Designing a minibinder against a Deinococcus DUF5753 domain-containing protein

Our target is a DUF5753 domain-containing protein from Deinococcus, taken here as this sequence: MGWRIFATAEIRDSHATLYLTPQQTVCLRAKAGEALLLDRAYATVEDAIMDAAVQPQLPQPLYDALLDAVERRSHAEAEELRWTPQWPDDS

We start from this 70-residue minibinder: SPALRYLLDKVESQVPISPETRRKVAGFADEGIRELVAAGVGEEELMRLVDMMADRYIEFVRRMNRAANQ

Structure prediction before any mutation:
Amino acid sequence: MGWRIFATAEIRDSHATLYLTPQQTVCLRAKAGEALLLDRAYATVEDAIMDAAVQPQLPQPLYDALLDAVERRSHAEAEELRWTPQWPDDS
Amino acid sequence: SPALRYLLDKVESQVPISPETRRKVAGFADEGIRELVAAGVGEEELMRLVDMMADRYIEFVRRMNRAANQ
């Protein structure tokens, strides 16, 4: 059993972690020092980022780093799955 | 609310979003705005924060659109 870290970001004393649970839900936890900034569960990574975007207590550099980490993870997963070079449809 | 409308108008003016995505964005943003109002955030600061939130959504949507179109 195990949660799998999908993406993590850290800026000075602040950090944010996105986990995938065995039930295929997503948790986002963010802290500044010992202060909990956000600790919520979502159906998808997209939902987690949409909620993070509206959290003004989340420092901008941390949000930017989290977006970078999510983007890097998404590219790595596509490559690992032997992504077909054909263009996906627009749906 | 005027703040929510501003956020959604700005996002839609800069990136295409589906009706489903619009509904999700509106839901998260409305909750965040209500919490700020309840905390006593004034109108001028609220609109500054909402502008920041819109920019965050726009950047996220742009990155997701690039990934989908590779």
């Amino acid at each position: 059993m195990g949660w799998r870290i999908f993406a993590t970001a850290e800026i000075r004393d602040s950090h944010a972690t996105l986990y995938l649970t065995p039930q295929q839900t997503v948790c986002l936890r963010a802290k500044a020092g010992e202060a909990l900034l956000l600790d919520r569960a979502y159906a998808t990574v997209e939902d987690a980022i949409m909620d993070a975007a509206v959290q003004p207590q989340l420092p901008q550099p941390l949000y930017d780093a989290l977006l970078d980490a999510v983007e890097r993870r998404s590219h790595a997963e596509a490559e690992e799955l032997r992504w077909t070079p054909q263009w996906p449809d627009d749906s | 609310s005027p703040a929510l409308r501003y956020l959604l108008d700005k996002v839609e003016s800069q990136v295409p979003i589906s009706p489903e995505t619009r509904r999700k964005v509106a839901g998260f943003a409305d909750e965040g705005i209500r919490e700020l109002v309840a905390a006593g955030v004034g109108e001028e600061e609220l609109m500054r924060l909402v502008d920041m939130m819109a920019d965050r959504y726009i950047e996220f949507v742009r990155r997701m659109n690039r990934a989908a179109n590779q």

Every structure and binding outcome here is a computed prediction, and none has been measured.

We begin with F28S, and what it produces is much weaker predicted binding than the starting design, our first reference. In the binder's second helix, F28 lies against the target's Y42, D47, M50 and D51. Serine only grazes the target's D51 and V54, so it probably leaves that patch uncovered. We keep phenylalanine.

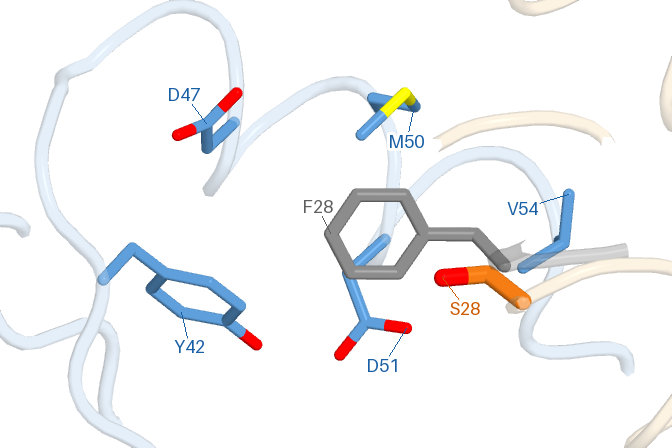
Here is F28S, with the old side chain in gray, the new one in orange, and target residues including Y42, M50 and D51 in blue. Each close-up shows one of several predicted models, with close polar atoms joined by dashes; the description keeps to bonds found in a majority of the models.

F60L, in the binder's third helix, strongly disfavors binding in the model. Leucine retains the ring's contacts with target I49 and L67 but loses E46. The binder also shifts, and its R56 and Y57 lose hydrogen bonds, so the cost may extend beyond the edited site. We set this mutant aside.

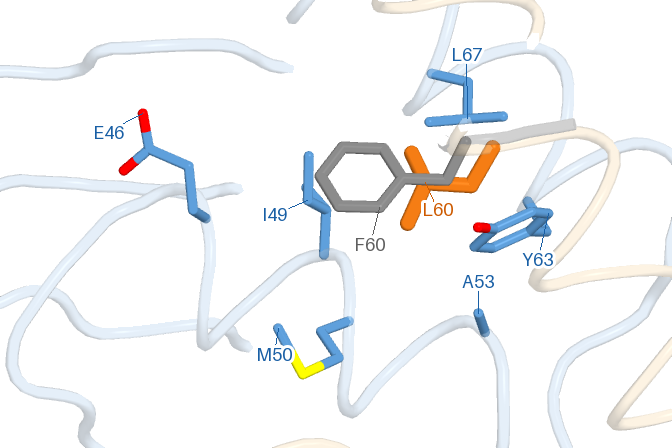
F60L is shown with target E46, I49 and L67.

With the reference as the baseline, R56Y sharply lowers predicted affinity. The binder's R56, in the third helix, rests against target A53, Q60 and Y63. It hydrogen-bonds to Q60 and the backbone of the target's loop residues Q55 and L58, while its own backbone bonds to Y63. With tyrosine, the binder cannot be placed reliably, and arginine stays.

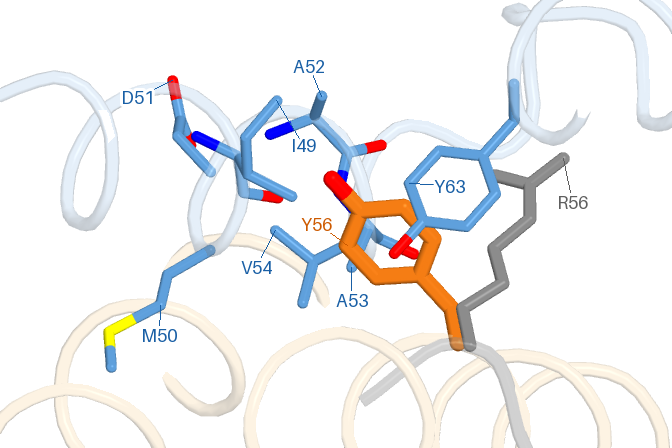
R56Y is laid onto the reference pose, near target A53, V54 and Y63.

When A68V is modeled, the complex is essentially unaffected in stability. Alanine, near the end of the binder's third helix, has no steady partner, whereas valine reaches target P85 and W87. Meanwhile, binder Y57 loses contact with target A53 and V54 and its hydrogen bond to the M50 backbone. Gains and losses may cancel, and we keep the reference.

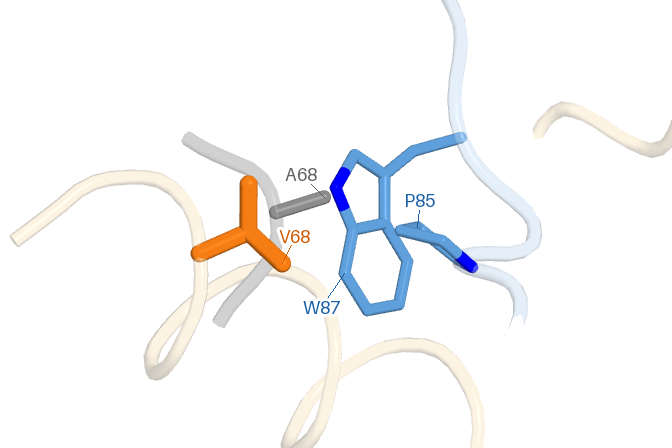
A68V appears beside target P85 and W87.

For the R56K mutant, the predicted strength of binding shrinks greatly. Lysine keeps the positive charge and much of the same footprint, but loses the hydrogen bonds to target Q60 and the Q55 backbone. Charge alone seems insufficient: arginine's branched tip can donate hydrogen bonds over a wider span. We stay with arginine.

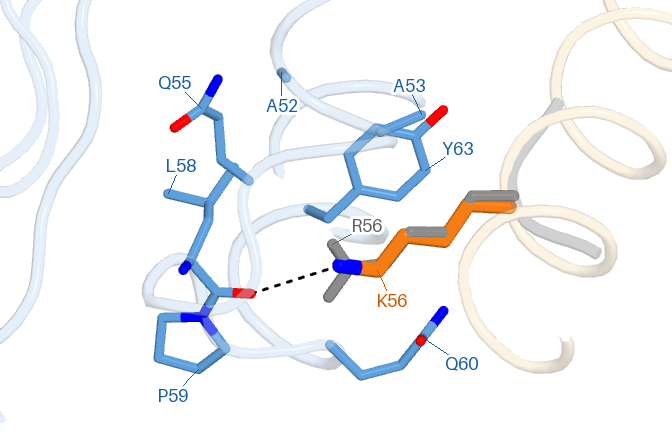
R56K is shown among target Q55, L58, Q60 and Y63.

R56F, compared with the reference, is predicted to reduce affinity severely. Phenylalanine's side chain cannot supply arginine's hydrogen bonds to the target loop, which is a plausible cause. This mutant has no dependable placement from which to read new contacts, and we leave it behind.

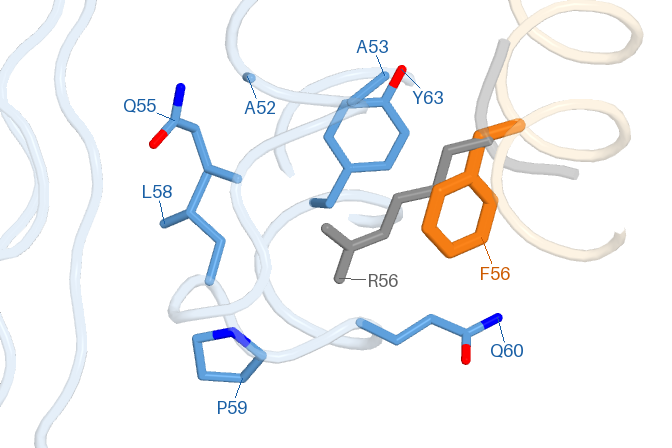
Here we see R56F with target Q55, L58 and Q60.

What K24E produces is weaker predicted binding. In the binder's second helix, K24 forms a salt bridge with target D47. Glutamate still touches target M50, but puts a negative charge beside D47, presumably turning attraction into repulsion. Lysine stays.

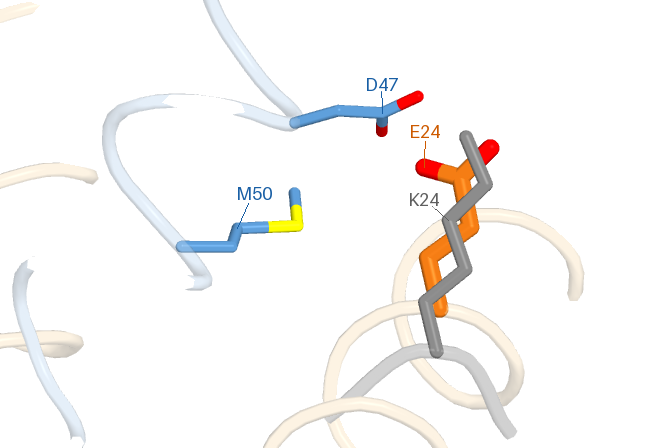
K24E is drawn with target D47 and M50.

A67R, late in the binder's third helix, is predicted to favor binding. Alanine makes no consistent contact, while arginine reaches target H75, lying against it and forming a hydrogen bond. The longer polar side chain appears to extend the edge of the interface. This mutant becomes our reference.

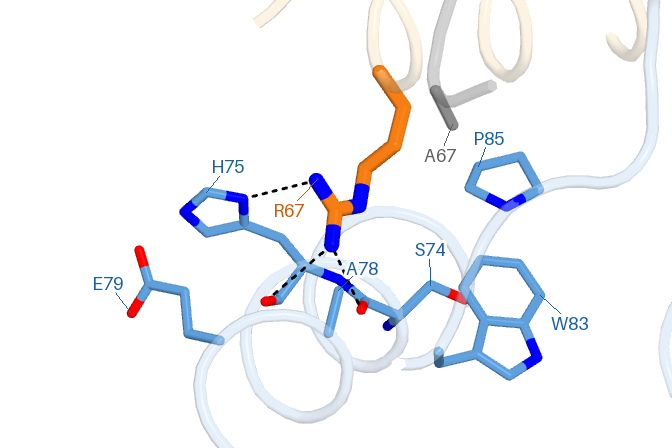
A67R is shown with target residues including S74 and H75.

Against that new baseline, M53V greatly lowers predicted affinity. Methionine in the binder's third helix touches target V54, and valine touches both V54 and P56. Other contacts appear nearby, but farther along the helix, binder R56 loses its backbone hydrogen bond to target Y63, binder E59 leaves target L67, and binder F60 leaves target E46. The short, branched valine may change how the helix sits, and we keep methionine.

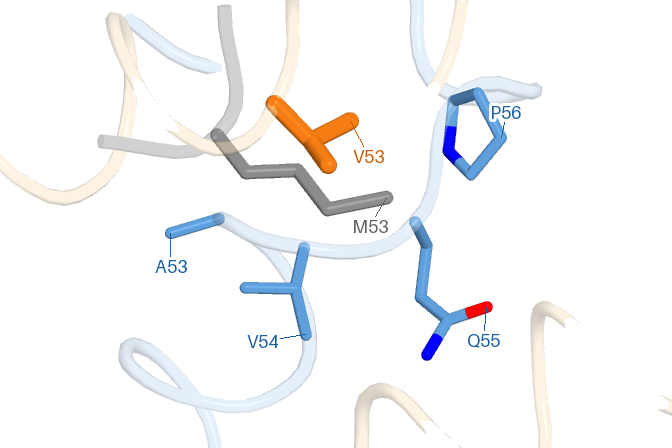
M53V appears beside target V54 and P56.

When F28E is modeled, the complex is strongly destabilized. The ring's contacts with target Y42, D47, M50 and D51 give way to a negative charge close to D51. As with serine, losing the broad aromatic surface probably hurts, here with repulsion added. The reference stands.

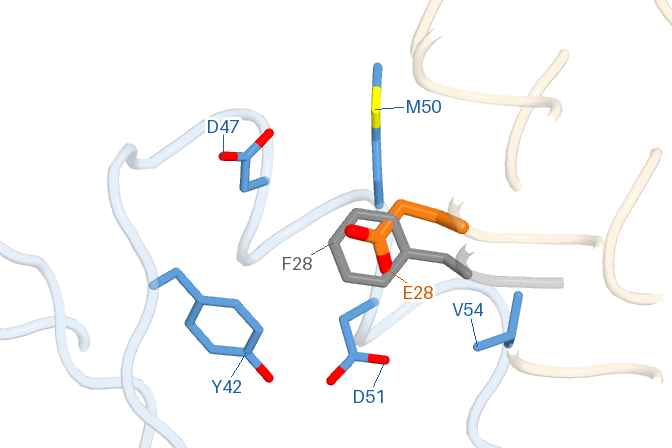
F28E is shown with target Y42, D47, M50 and D51.

For the R63S mutant, the computed strength of binding shrinks. Arginine in the binder's third helix lies along target L67 and E71 and forms salt bridges with D68 and E71. Serine offers just a hydrogen bond to E71, and binder E59 now sits near the similarly charged target D64. This acidic stretch seems to prefer a long, positive partner, and we retain arginine.

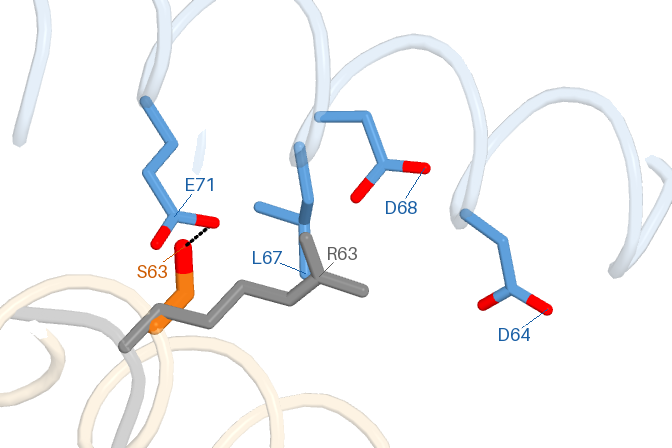
R63S is drawn with target D64, L67, D68 and E71.

R56Y, now made in the reference carrying A67R, is predicted to reduce affinity drastically. Once more, arginine's hydrogen-bond network gives way to a complex with no trustworthy arrangement. The added arginine at binder position 67 apparently cannot compensate, so we discard the edit.

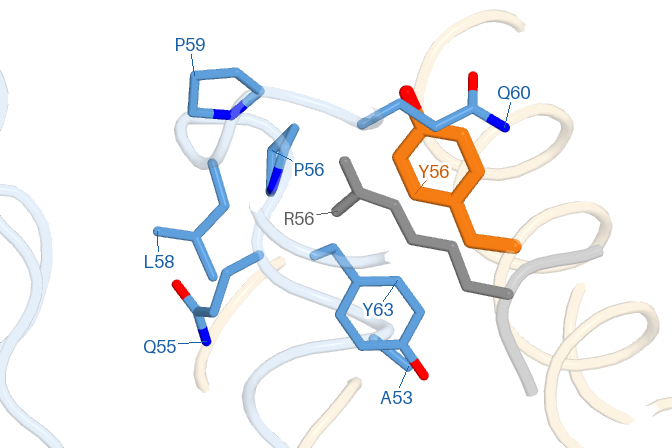
This view shows R56Y with target Q55, L58, Q60 and Y63.

What Y57L produces is tighter predicted binding. In the current reference, this tyrosine in the binder's third helix touches only target M50, without the backbone hydrogen bond it has in the starting design. Leucine meets both M50 and A53, and a smaller side chain may fit this spot more easily. We carry A67R/Y57L forward as the reference.

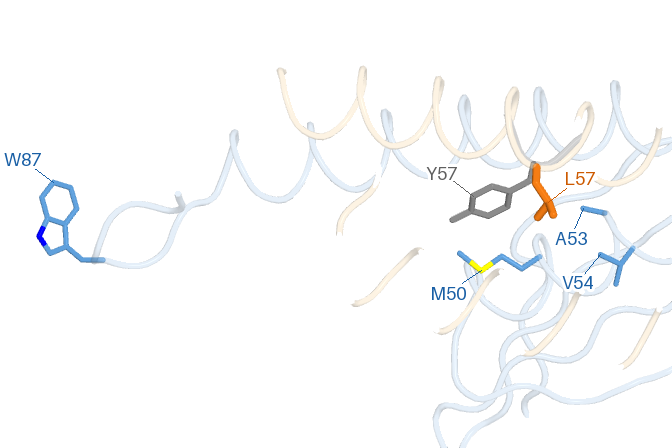
Y57L is shown with target M50, A53 and V54.

F60V has a roughly neutral influence on predicted binding. Valine keeps target I49, M50 and L67 but loses E46, which gains a salt bridge with binder K24. That may offset the loss, along with a missing backbone hydrogen bond from binder R56. The contacts do not fully explain why valine is tolerated when leucine is costly, though the references differ and the leucine mutant shifts position. We keep phenylalanine.

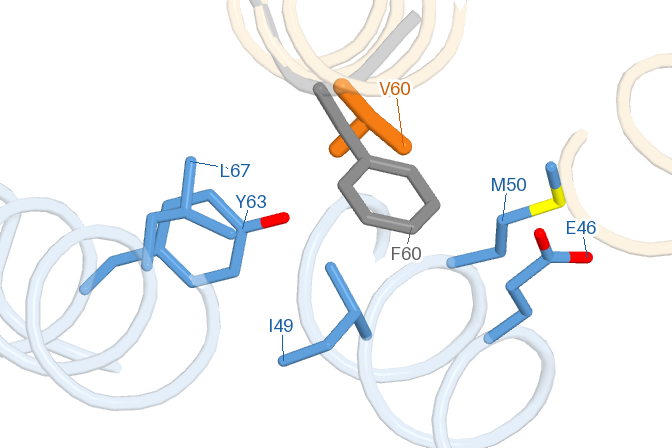
F60V appears among target E46, I49, M50 and L67.

With A67R/Y57L as the baseline, R56F steeply lowers predicted affinity. Arginine still holds the backbone of target Q55 and L58 in this reference, and with phenylalanine the binder's placement again becomes uncertain. Arginine remains.

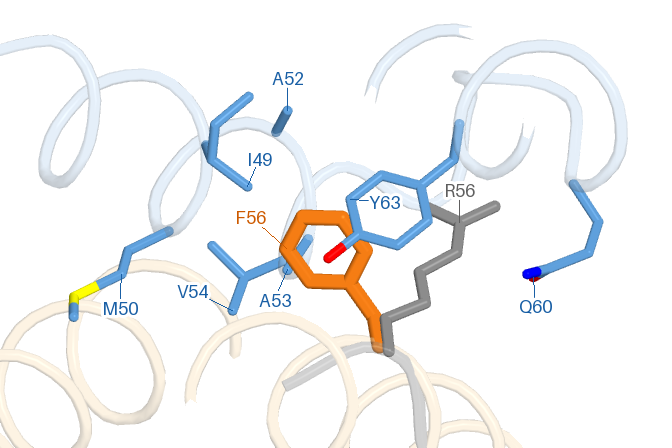
R56F is overlaid on the reference pose, with target A53, Q60 and Y63.

When T21I is modeled, the complex is about as stable as before. Threonine in the binder's second helix only brushes target M50, and isoleucine makes fuller contact. Perhaps this adds little because other binder residues already surround M50. We do not take it forward.

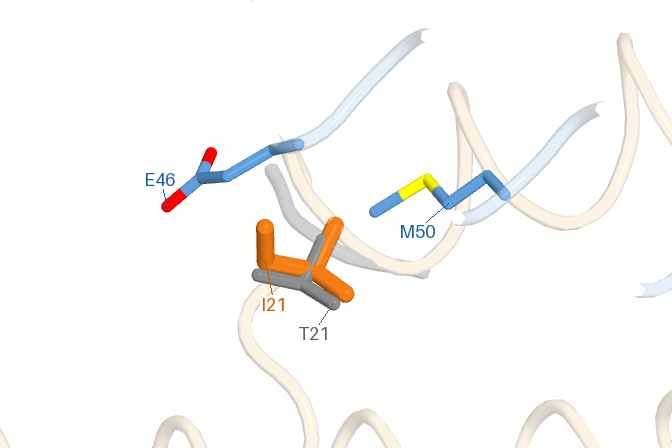
T21I is drawn beside target E46 and M50.

For the R67M mutant, the predicted strength of binding persists. In this reference, binder R67 touches and hydrogen-bonds to target S74, while methionine settles against target E71 and H75. Taken with the alanine comparison, this suggests that reach matters more here than charge. The reference keeps arginine.

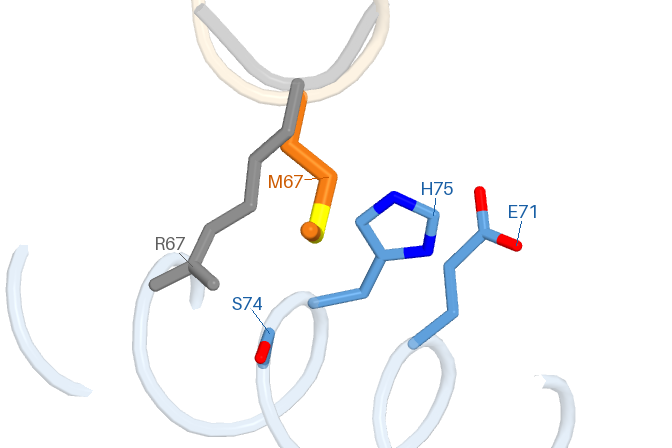
R67M is shown with target E71, S74 and H75.

L57N, compared with the reference, is predicted to roughly preserve affinity. Leucine's contacts with target M50 and A53 fade to light touches, while binder R56 gains a hydrogen bond to the backbone of target A52. Since a small polar residue does about as well, leucine's advantage over tyrosine may owe more to size than to hydrophobicity. Leucine stays.

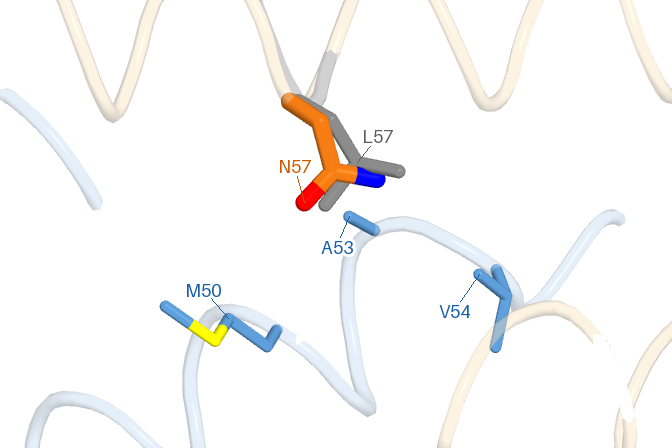
L57N appears with target M50, A53 and V54.

What F60Y produces is essentially unaltered predicted binding. Tyrosine keeps the ring's contacts with target E46, I49, M50 and L67 and adds a hydrogen bond to E46. That glutamate also gains a salt bridge with binder K24 and loses contact with binder M64. The new polar bonds may only repay the cost of displacing water, and we keep phenylalanine.

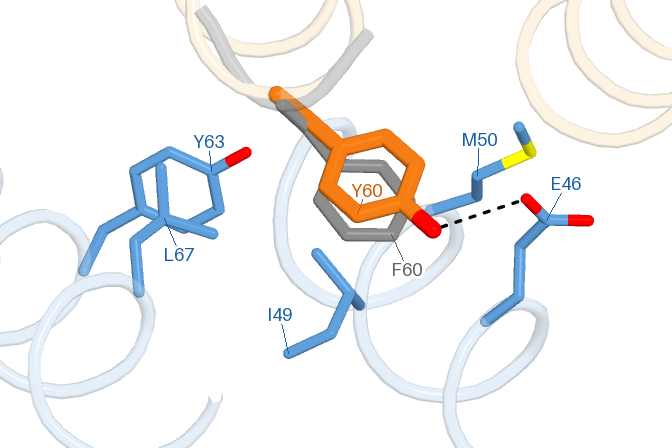
F60Y is shown among target E46, I49, M50 and L67.

Our best design overall is therefore Y57L/A67R, with a confidently modeled interface and far better predicted binding than the start: SPALRYLLDKVESQVPISPETRRKVAGFADEGIRELVAAGVGEEELMRLVDMMADRLIEFVRRMNRRANQ

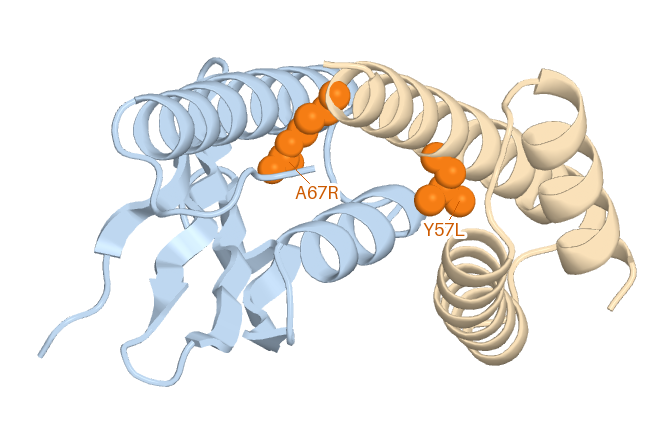
The whole final complex shows the target in pale blue and the binder in pale orange, with binder L57 and R67 as orange spheres.

So what does this target want from a binder? The predictions most consistently favor arginine at binder position 56, hydrogen-bonding to target Q60 and the backbone of Q55 and L58. They also favor phenylalanine at binder position 28, covering the patch around target Y42 and M50, and methionine at binder position 53, beside target V54. Around this core they favor positive charges, with binder K24 facing target D47 and binder R63 facing target D68 and E71.

Elsewhere on the binder, the predictions allow more choice. Position 67 benefits from a long side chain, either arginine or methionine, that reaches toward target S74 and H75. Position 57 prefers something smaller than tyrosine, with leucine and asparagine about equal. Position 60 covers target I49 and L67 and accepts phenylalanine, tyrosine or valine in the final design, although leucine fares badly in the starting one.

The predictions argue against replacing binder R56, even with lysine, against trading the binder's F28, M53 or R63 for the shorter residues tried, and against placing acidic side chains beside target D47 or D51. They favor preserving these core interactions, since an extra contact alone does not reliably improve the expected binding.